# Nanobody mutations against a Myb-like domain-containing protein

The target is a Myb-like domain-containing protein from Pentapetalae.

Target sequence: MASMSSHGSGTWTVTQNKAFEKALAVYDQDTPDRWLNVAKAVGGKTAEEVKRHYALLVEDVKFIESGQVPFPYRTSGGGNQG

Starting nanobody, numbered sequentially along the chain: EVQLVESGGGVVQPGGSLRLSCAASGFTFSDYYMYWYRQAAGIERELIASITLLGRTAYVDSVKGRFTISRDNSENTMYLQMNSLRAEDTGLYYCAAGPPNNLRARDGNYKYWGQGTLVTVSS

The two are predicted to dock like this:
Amino acid sequence: MASMSSHGSGTWTVTQNKAFEKALAVYDQDTPDRWLNVAKAVGGKTAEEVKRHYALLVEDVKFIESGQVPFPYRTSGGGNQG
Amino acid sequence: EVQLVESGGGVVQPGGSLRLSCAASGFTFSDYYMYWYRQAAGIERELIASITLLGRTAYVDSVKGRFTISRDNSENTMYLQMNSLRAEDTGLYYCAAGPPNNLRARDGNYKYWGQGTLVTVSS
Repeated sequence: MASMSSHGSGTWTVTQNKAFEKALAVYDQDTPDRWLNVAKAVGGKTAEEVKRHYALLVEDVKFIESGQVPFPYRTSGGGNQG
Repeated sequence: EVQLVESGGGVVQPGGSLRLSCAASGFTFSDYYMYWYRQAAGIERELIASITLLGRTAYVDSVKGRFTISRDNSENTMYLQMNSLRAEDTGLYYCAAGPPNNLRARDGNYKYWGQGTLVTVSS
């Protein structure tokens, strides 16, 4: 009945991120099958989800290269005011 | 229990080279994105280089072509090879480990930080 639960939750585990990076090294050409193959290697993510994950990685690299990454000296909520 | 320990800093003349190391313990090093930051006097720490789980790298433009970040997962160690050093590279250099489930450096959720190693470039 409800067989499509838990897919696309947006949460990526350490194991999935490691598999994702390995898959990107193997499937490094922009072929029509790229994201399907990456998704198969990751497990528990769709081709659309892995494509989106890659887009976030690319965006992060651009931010790093431009010097736009701020220092995170306030990493957790500990202030006096909410 | 978790430690990141930077080493290899020192005094070097302009045009010289240094190799920094960041030795990790107390966590599964190979599961973490790793980063180098630096801080010159009177300036906020700035991210200068990043390396992903499989060794993809990114650099700010000011060090690109001069610095090389690398990692050796069998030794739980990250490196920063710094060539063609300039006076502007003087500062305290820190390594950091990002959260394993977050690819975005700009989110600022680094899990572990080192204490820093000093690099002085002076004639």

All structures and binding outcomes here are computed predictions, not measurements.

## Leu54Lys/Arg104Phe

What happens to affinity when Leu54Lys/Arg104Phe is introduced into the binder?

Prediction: Affinity falls sharply. The starting design remains the reference, the best design so far.

In the binder's CDR2 loop, Leu54 rests against target Glu21 and Lys22, while CDR3's Arg104 grazes target Leu56 and Asp60. The variant cannot be placed reliably. Repulsion between the new lysine and target Lys22 is plausible, but either mutation could be responsible.

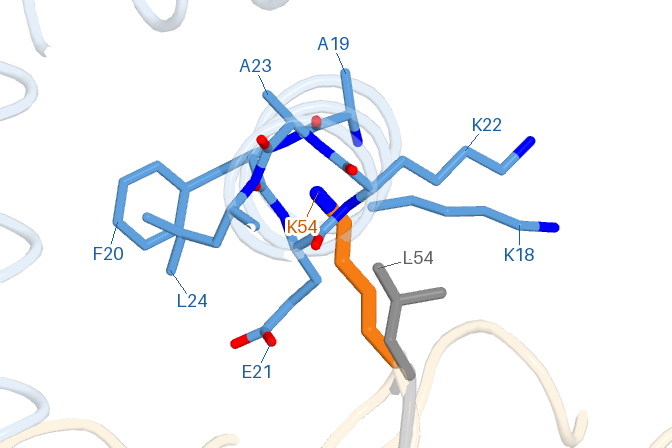
Leu54Lys is overlaid on the reference pose near target Lys18, Glu21 and Lys22, with the old side chain gray, the new one orange and target residues blue. Throughout, dashed lines are the polar contacts of just the one model drawn; the text goes by what most predictions agree on, which may be fewer bonds.

## Asp31Tyr/Asn101Asp

Does binding rise after Asp31Tyr/Asn101Asp?

Prediction: No, it falls, and the reference stays.

Asp31 in CDR1 touches target Val14 and forms a salt bridge with target Lys18. Asn101 in CDR3 only brushes target Trp12 and Asn17. The new contacts are uncertain, but neutral tyrosine cannot keep that charge pair, which may explain the decline.

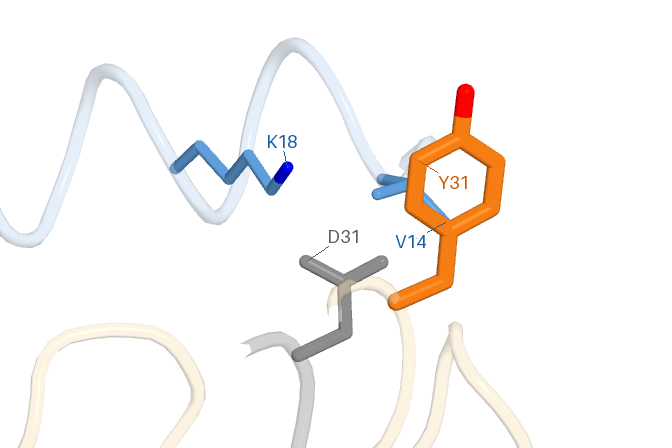
Asp31Tyr is shown with target Val14 and Lys18.

## Leu54Glu/Arg56Tyr

How is binding affected by Leu54Glu/Arg56Tyr?

Prediction: Positively. This variant becomes the reference.

In CDR2, Glu54 keeps leucine's contacts, reaches target Lys18 and makes a backbone hydrogen bond to target Glu21. Where Arg56 only skims target Glu21, Leu24 and Ala25, Tyr56 lies against the first two and hydrogen-bonds to the target backbone at Glu21 and Ala25. Binder Ser30 gains a hydrogen bond to target Lys18, while binder Pro100 loses one to target Asn17.

An acid probably suits the nearby lysines, and tyrosine offers both a ring and a hydroxyl, though their contributions cannot be separated.

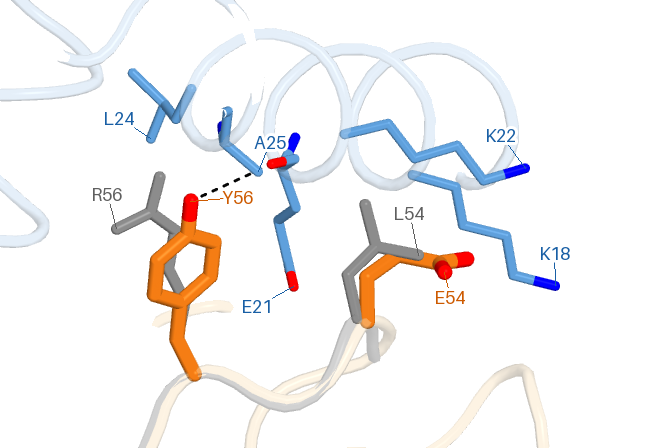
Leu54Glu/Arg56Tyr appears in the new pose with target Lys18, Glu21, Lys22, Leu24 and Ala25.

## Ser50Gln/Arg106Trp

Will the target be bound less tightly after Ser50Gln/Arg106Trp?

Prediction: No, more tightly. Both mutations join the reference.

In CDR2, Gln50 settles against target Ile64, which serine hardly reaches. In CDR3, Trp106 gives up arginine's salt bridge to target Glu59, still touches target Phe63 and hydrogen-bonds to Asp60, and adds target Val69 and Pro70. Binder Asp61 gains a backbone hydrogen bond with target Glu65, while binder Ser30 and Ala105 lose contacts. Covering more nonpolar surface may outweigh these losses.

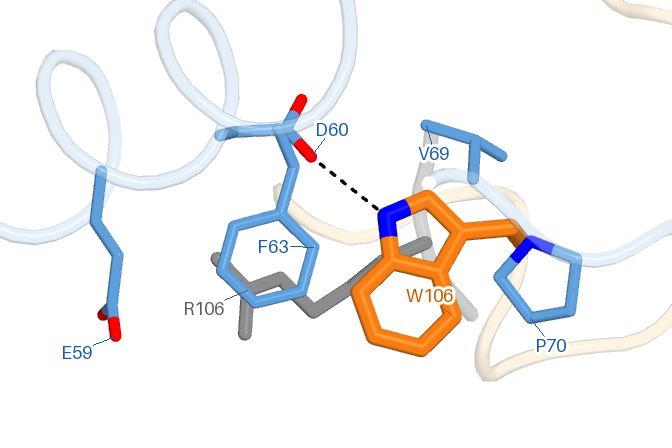
Arg106Trp is shown with target Glu59, Asp60, Phe63, Val69 and Pro70.

## Tyr56Trp/Arg104Lys

What happens to affinity with Tyr56Trp/Arg104Lys?

Prediction: Affinity falls, so neither mutation is kept.

Binder Trp56 touches target Glu21 and Leu24 but lacks tyrosine's hydrogen bonds to the target backbone. Binder Arg104 forms a salt bridge with target Glu59 in the reference, whereas Lys104 merely grazes target Asp60. Both swaps look conservative, yet each removes a polar interaction that may matter.

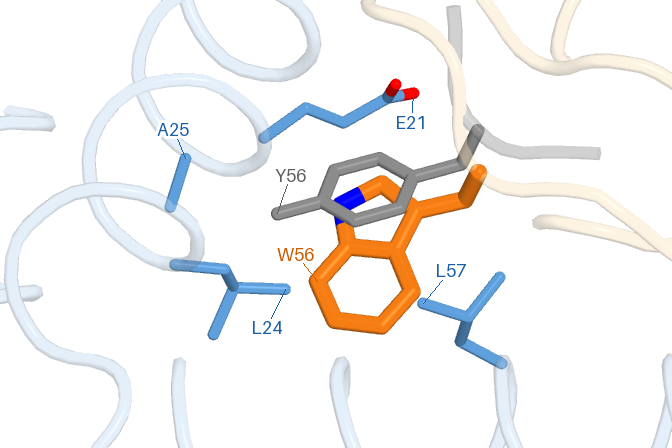
Tyr56Trp is shown with target Glu21, Leu24, Ala25 and Leu57.

## Asn102Pro/Gly108Leu

Does binding rise after Asn102Pro/Gly108Leu?

Prediction: Yes, it rises, and this variant becomes the reference.

Neither original CDR3 residue holds a steady contact, nor does Leu108. Pro102, however, nestles against target His53, Leu56 and Leu57. The pose shifts: binder Leu103 gains backbone hydrogen bonds to target Asp60 and Tyr73, and binder Trp106 also reaches that tyrosine, while framework Tyr37 and Glu44 lose contacts. Proline may cover a nonpolar patch and stiffen the loop, though Leu108 could help indirectly.

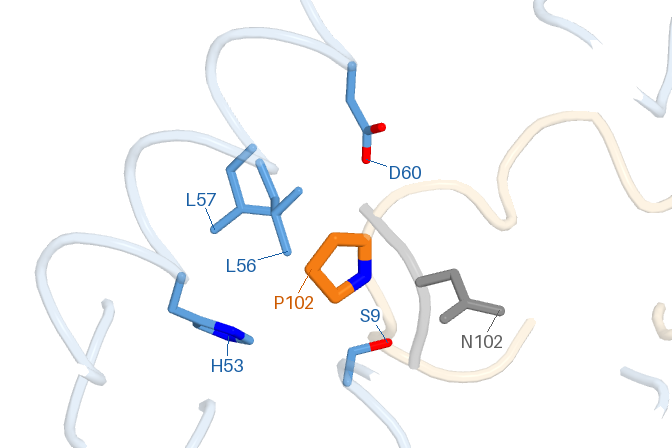
Asn102Pro is shown with target His53, Leu56 and Leu57.

## Thr52His/Pro102Tyr

How is binding affected by Thr52His/Pro102Tyr?

Prediction: Very negatively. The reference stays.

In CDR2, His52 trades threonine's hydrogen bond to target Glu21 for contact with target Leu57. Binder Tyr102 keeps proline's partners and adds target Asp60, but the pose moves and binder Asp61 loses target Glu65. The larger rings may disturb the overall fit even while finding contacts of their own.

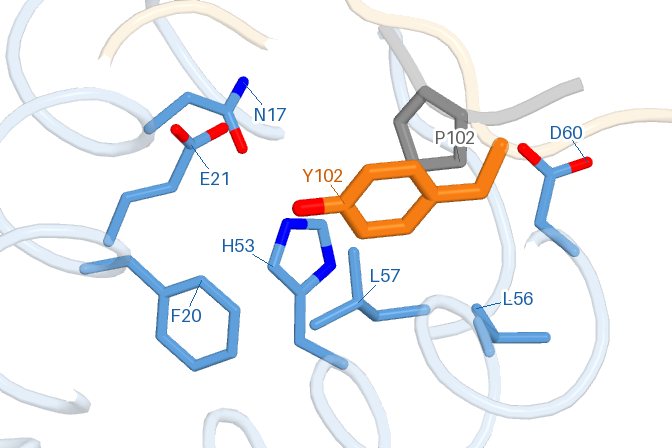
Pro102Tyr is shown with target His53, Leu56, Leu57 and Asp60.

## Tyr56Arg/Trp106Arg

Will the target be bound less tightly after Tyr56Arg/Trp106Arg?

Prediction: Yes, far less tightly. Neither reversion is kept.

In a shifted pose, binder Arg56 forms a salt bridge with target Glu21 but loses tyrosine's hydrogen bonds to the backbone. Binder Trp106 spans target Asp60, Phe63, Ile64, Val69, Pro70 and Tyr73, of which arginine retains only Phe63. A new charge pair apparently cannot replace what the aromatic residues provide together.

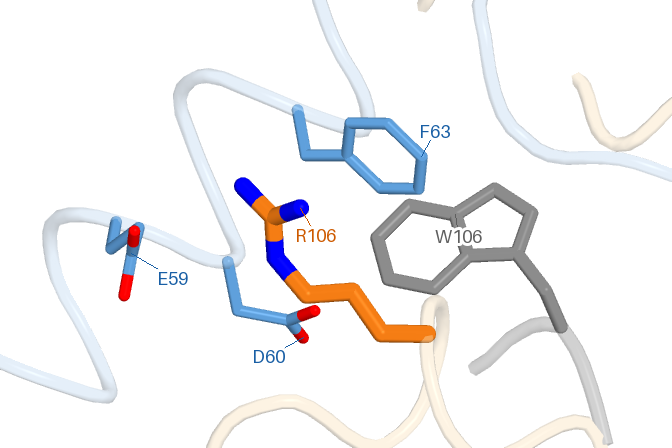
Trp106Arg appears in the new pose with target Glu59, Asp60 and Phe63.

## Pro102Asn/Trp106Arg

What happens to affinity with Pro102Asn/Trp106Arg?

Prediction: Affinity falls steeply, leaving the reference unchanged.

Binder Asn102 lets go of target His53, Leu56 and Leu57, and Arg106 again keeps only target Phe63. As the pose shifts, the framework gains contacts with target Val69 and Phe71, but binder Pro100 and Leu103 lose their backbone hydrogen bonds. Framework contact seems a poor substitute for a well-seated CDR3.

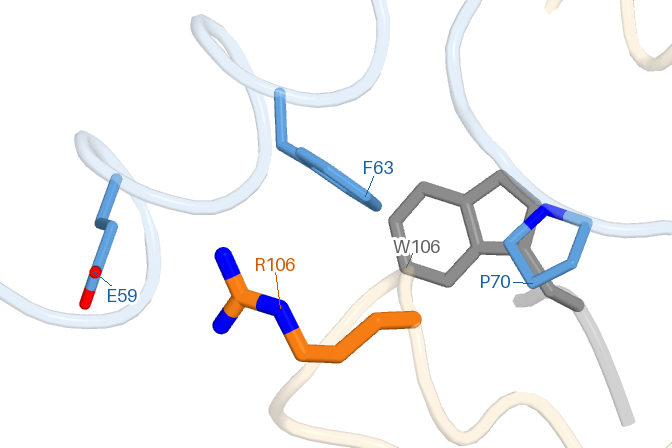
Trp106Arg appears in the new pose with target Glu59, Phe63 and Pro70.

## Pro100Gln/Trp106Ala

Does binding rise after Pro100Gln/Trp106Ala?

Prediction: No, it falls sharply. The reference stays.

In CDR3, Gln100 touches target Val14 in place of proline's backbone hydrogen bond to target Asn17. Ala106 reaches only target Phe63, and the shifted pose separates binder Pro102 from target Leu56. Alanine is probably too small to fill tryptophan's place, and removing proline may also loosen the loop.

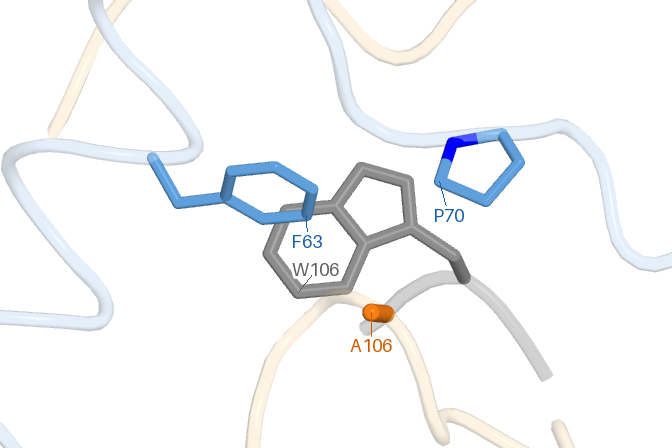
Trp106Ala appears in the new pose with target Phe63 and Pro70.

## Thr52Asn/Asn109Trp

How is binding affected by Thr52Asn/Asn109Trp?

Prediction: Very negatively, so both mutations are dropped.

Binder Thr52 hydrogen-bonds to target Glu21, while CDR3's Asn109 has no lasting target contact. No dependable pose emerges for the variant, so contacts cannot show whether the trouble is a disturbed hydrogen bond or added bulk.

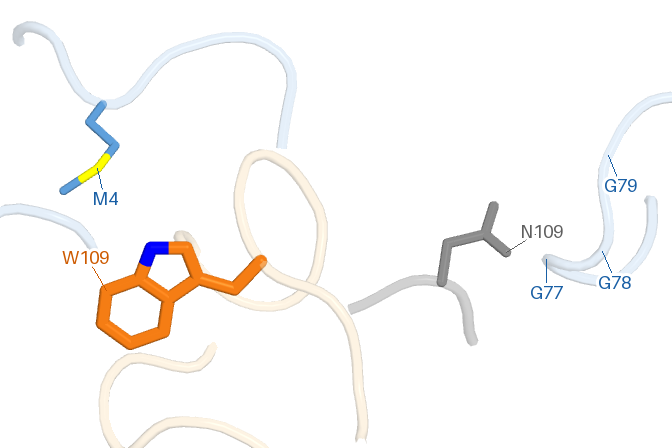
Asn109Trp is overlaid on the reference pose with target Met4, Gly77, Gly78 and Gly79.

## Ala58Tyr/Leu103Asn

Will the target be bound less tightly after Ala58Tyr/Leu103Asn?

Prediction: Yes, much less tightly. The reference stays.

Ala58 in CDR2 fits against target Val61 and Ile64, whereas tyrosine meets target Val58. Binder position 103 exchanges backbone hydrogen bonds to target Asp60 and Tyr73 for a bond to the backbone of target Gly10. The pose shifts, and binder Asp31 loses its salt bridge. Tyrosine may be too bulky here, though its effect is not isolated.

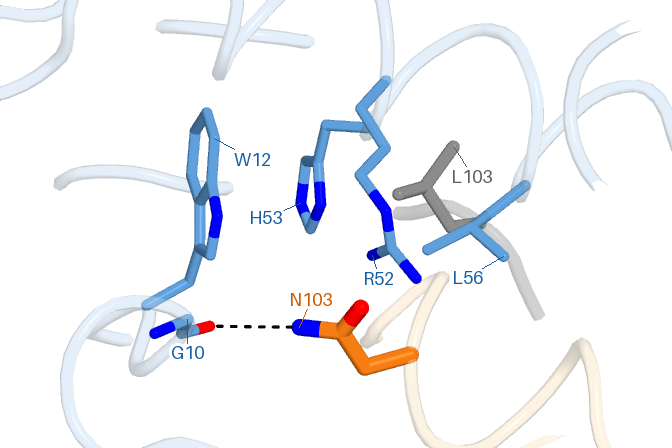
Leu103Asn appears in the new pose with target Gly10, Trp12 and His53.

## Glu54Arg/Asn109Gly

What happens to affinity with Glu54Arg/Asn109Gly?

Prediction: Affinity drops greatly, and neither mutation is kept.

Binder Glu54 lies against target Glu21 and Lys22, while binder Asn109 has no steady partner. The variant's placement is uncertain. As with Leu54Lys, a positive charge near the target's lysines may be unfavorable, although each case includes a second mutation.

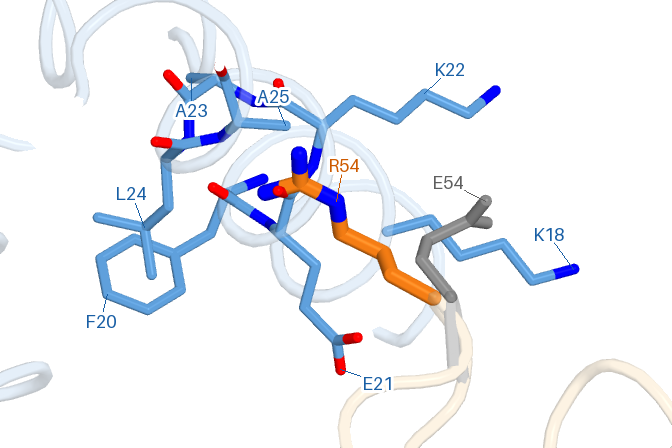
Glu54Arg is overlaid on the reference pose with target Lys18, Glu21 and Lys22.

## Tyr33Asp/Leu103Tyr

Does binding rise after Tyr33Asp/Leu103Tyr?

Prediction: No, it falls steeply. The reference stays.

Tyr33 in CDR1 lightly touches target Glu21 and Leu57, and binder Leu103 bonds through its backbone to target Asp60 and Tyr73. Without a trustworthy new pose, explanations are tentative: aspartate may repel target Glu21, or the added ring may distort CDR3.

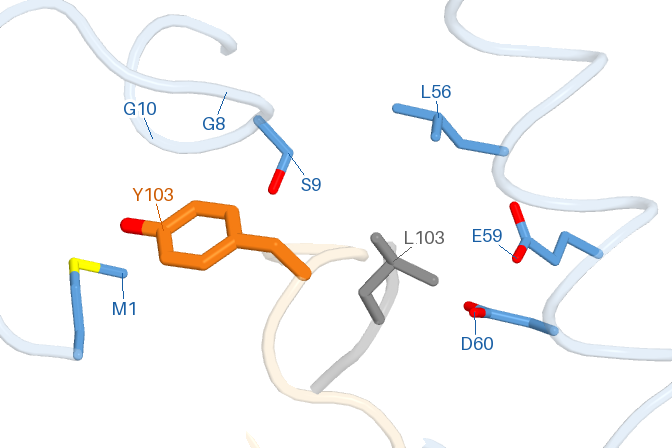
Leu103Tyr is overlaid on the reference pose with target Leu56, Glu59 and Asp60.

## Ala58Ile/Tyr59Ile

How is binding affected by Ala58Ile/Tyr59Ile?

Prediction: Very negatively, leaving the reference in place.

In CDR2, Ala58 sits against target Val61 and Ile64, while Tyr59 skims target Ile64 and Glu65. The variant has no reliable pose. Together with Ala58Tyr, this suggests limited room at binder position 58, though losing Tyr59 could also matter.

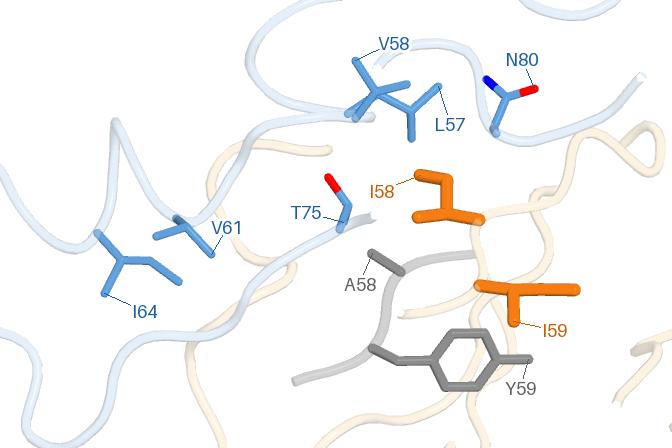
Ala58Ile/Tyr59Ile is shown with target Leu57, Val58, Val61 and Ile64.

## Leu53Thr/Trp106Gln

Will the target be bound less tightly after Leu53Thr/Trp106Gln?

Prediction: Yes, far less tightly. Neither mutation is kept.

In CDR2, Thr53 keeps the backbone hydrogen bond to target Glu21 and bonds through its side chain too, but loses leucine's contacts with target Asn17 and Lys18. In a different pose, binder Gln106 touches target Glu59 and Asp60 and hydrogen-bonds to the backbone of target Leu57, leaving tryptophan's nonpolar patch. The polar gains probably fail to repay the lost packing.

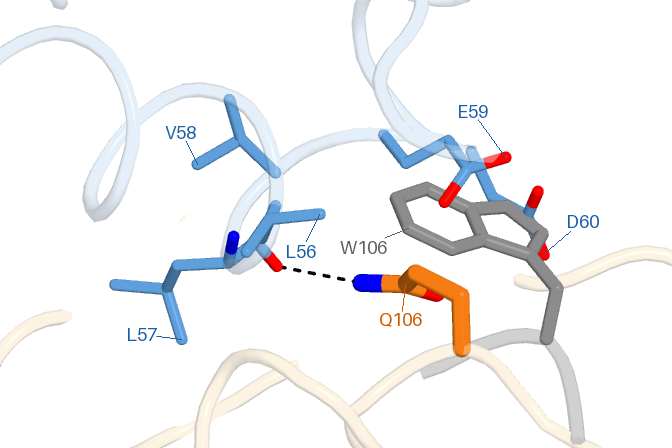
Trp106Gln appears in the new pose with target Leu57, Glu59 and Asp60.

## The best design and what the target favors

The best design carries Ser50Gln/Leu54Glu/Arg56Tyr/Asn102Pro/Arg106Trp/Gly108Leu. It is predicted to bind far better than the start, with a confidently modelled interface.

Final sequence: EVQLVESGGGVVQPGGSLRLSCAASGFTFSDYYMYWYRQAAGIERELIAQITLEGYTAYVDSVKGRFTISRDNSENTMYLQMNSLRAEDTGLYYCAAGPPNPLRAWDLNYKYWGQGTLVTVSS

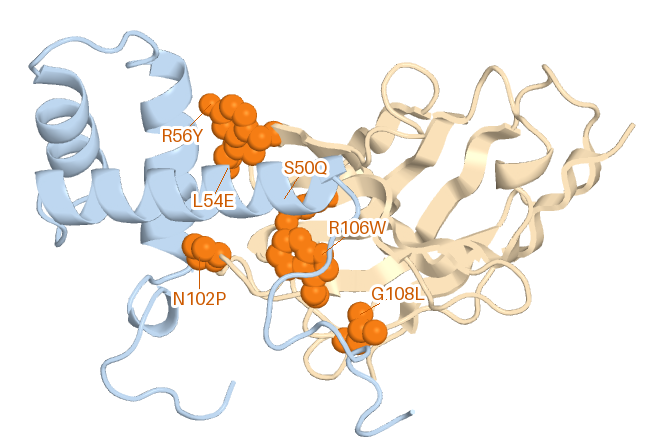
The final complex shows the target in pale blue and the binder in pale orange, with mutated side chains as orange spheres.

Because mutations come in pairs, preferences at single positions are inferences. Along the target helix from Val14 to Ala25, the predictions favor an acid at binder position 31, a small hydrogen-bonding threonine at 52, nonpolar leucine at 53, glutamate at 54 and tyrosine's ring and hydroxyl at 56.

From target His53 to Tyr73, they favor close packing: compact proline at binder position 102, broad tryptophan at 106, small alanine at 58 and the longer reach of glutamine at 50. Binder Leu103 adds backbone hydrogen bonds, and framework Asp61 and Lys64 hold target Glu65.

The predictions disfavor variants with positive charge at binder position 54, extra bulk at 52 or 58, or replacements for Tyr56, Pro102, Leu103 or Trp106, even when a new salt bridge or hydrogen bond appears in exchange.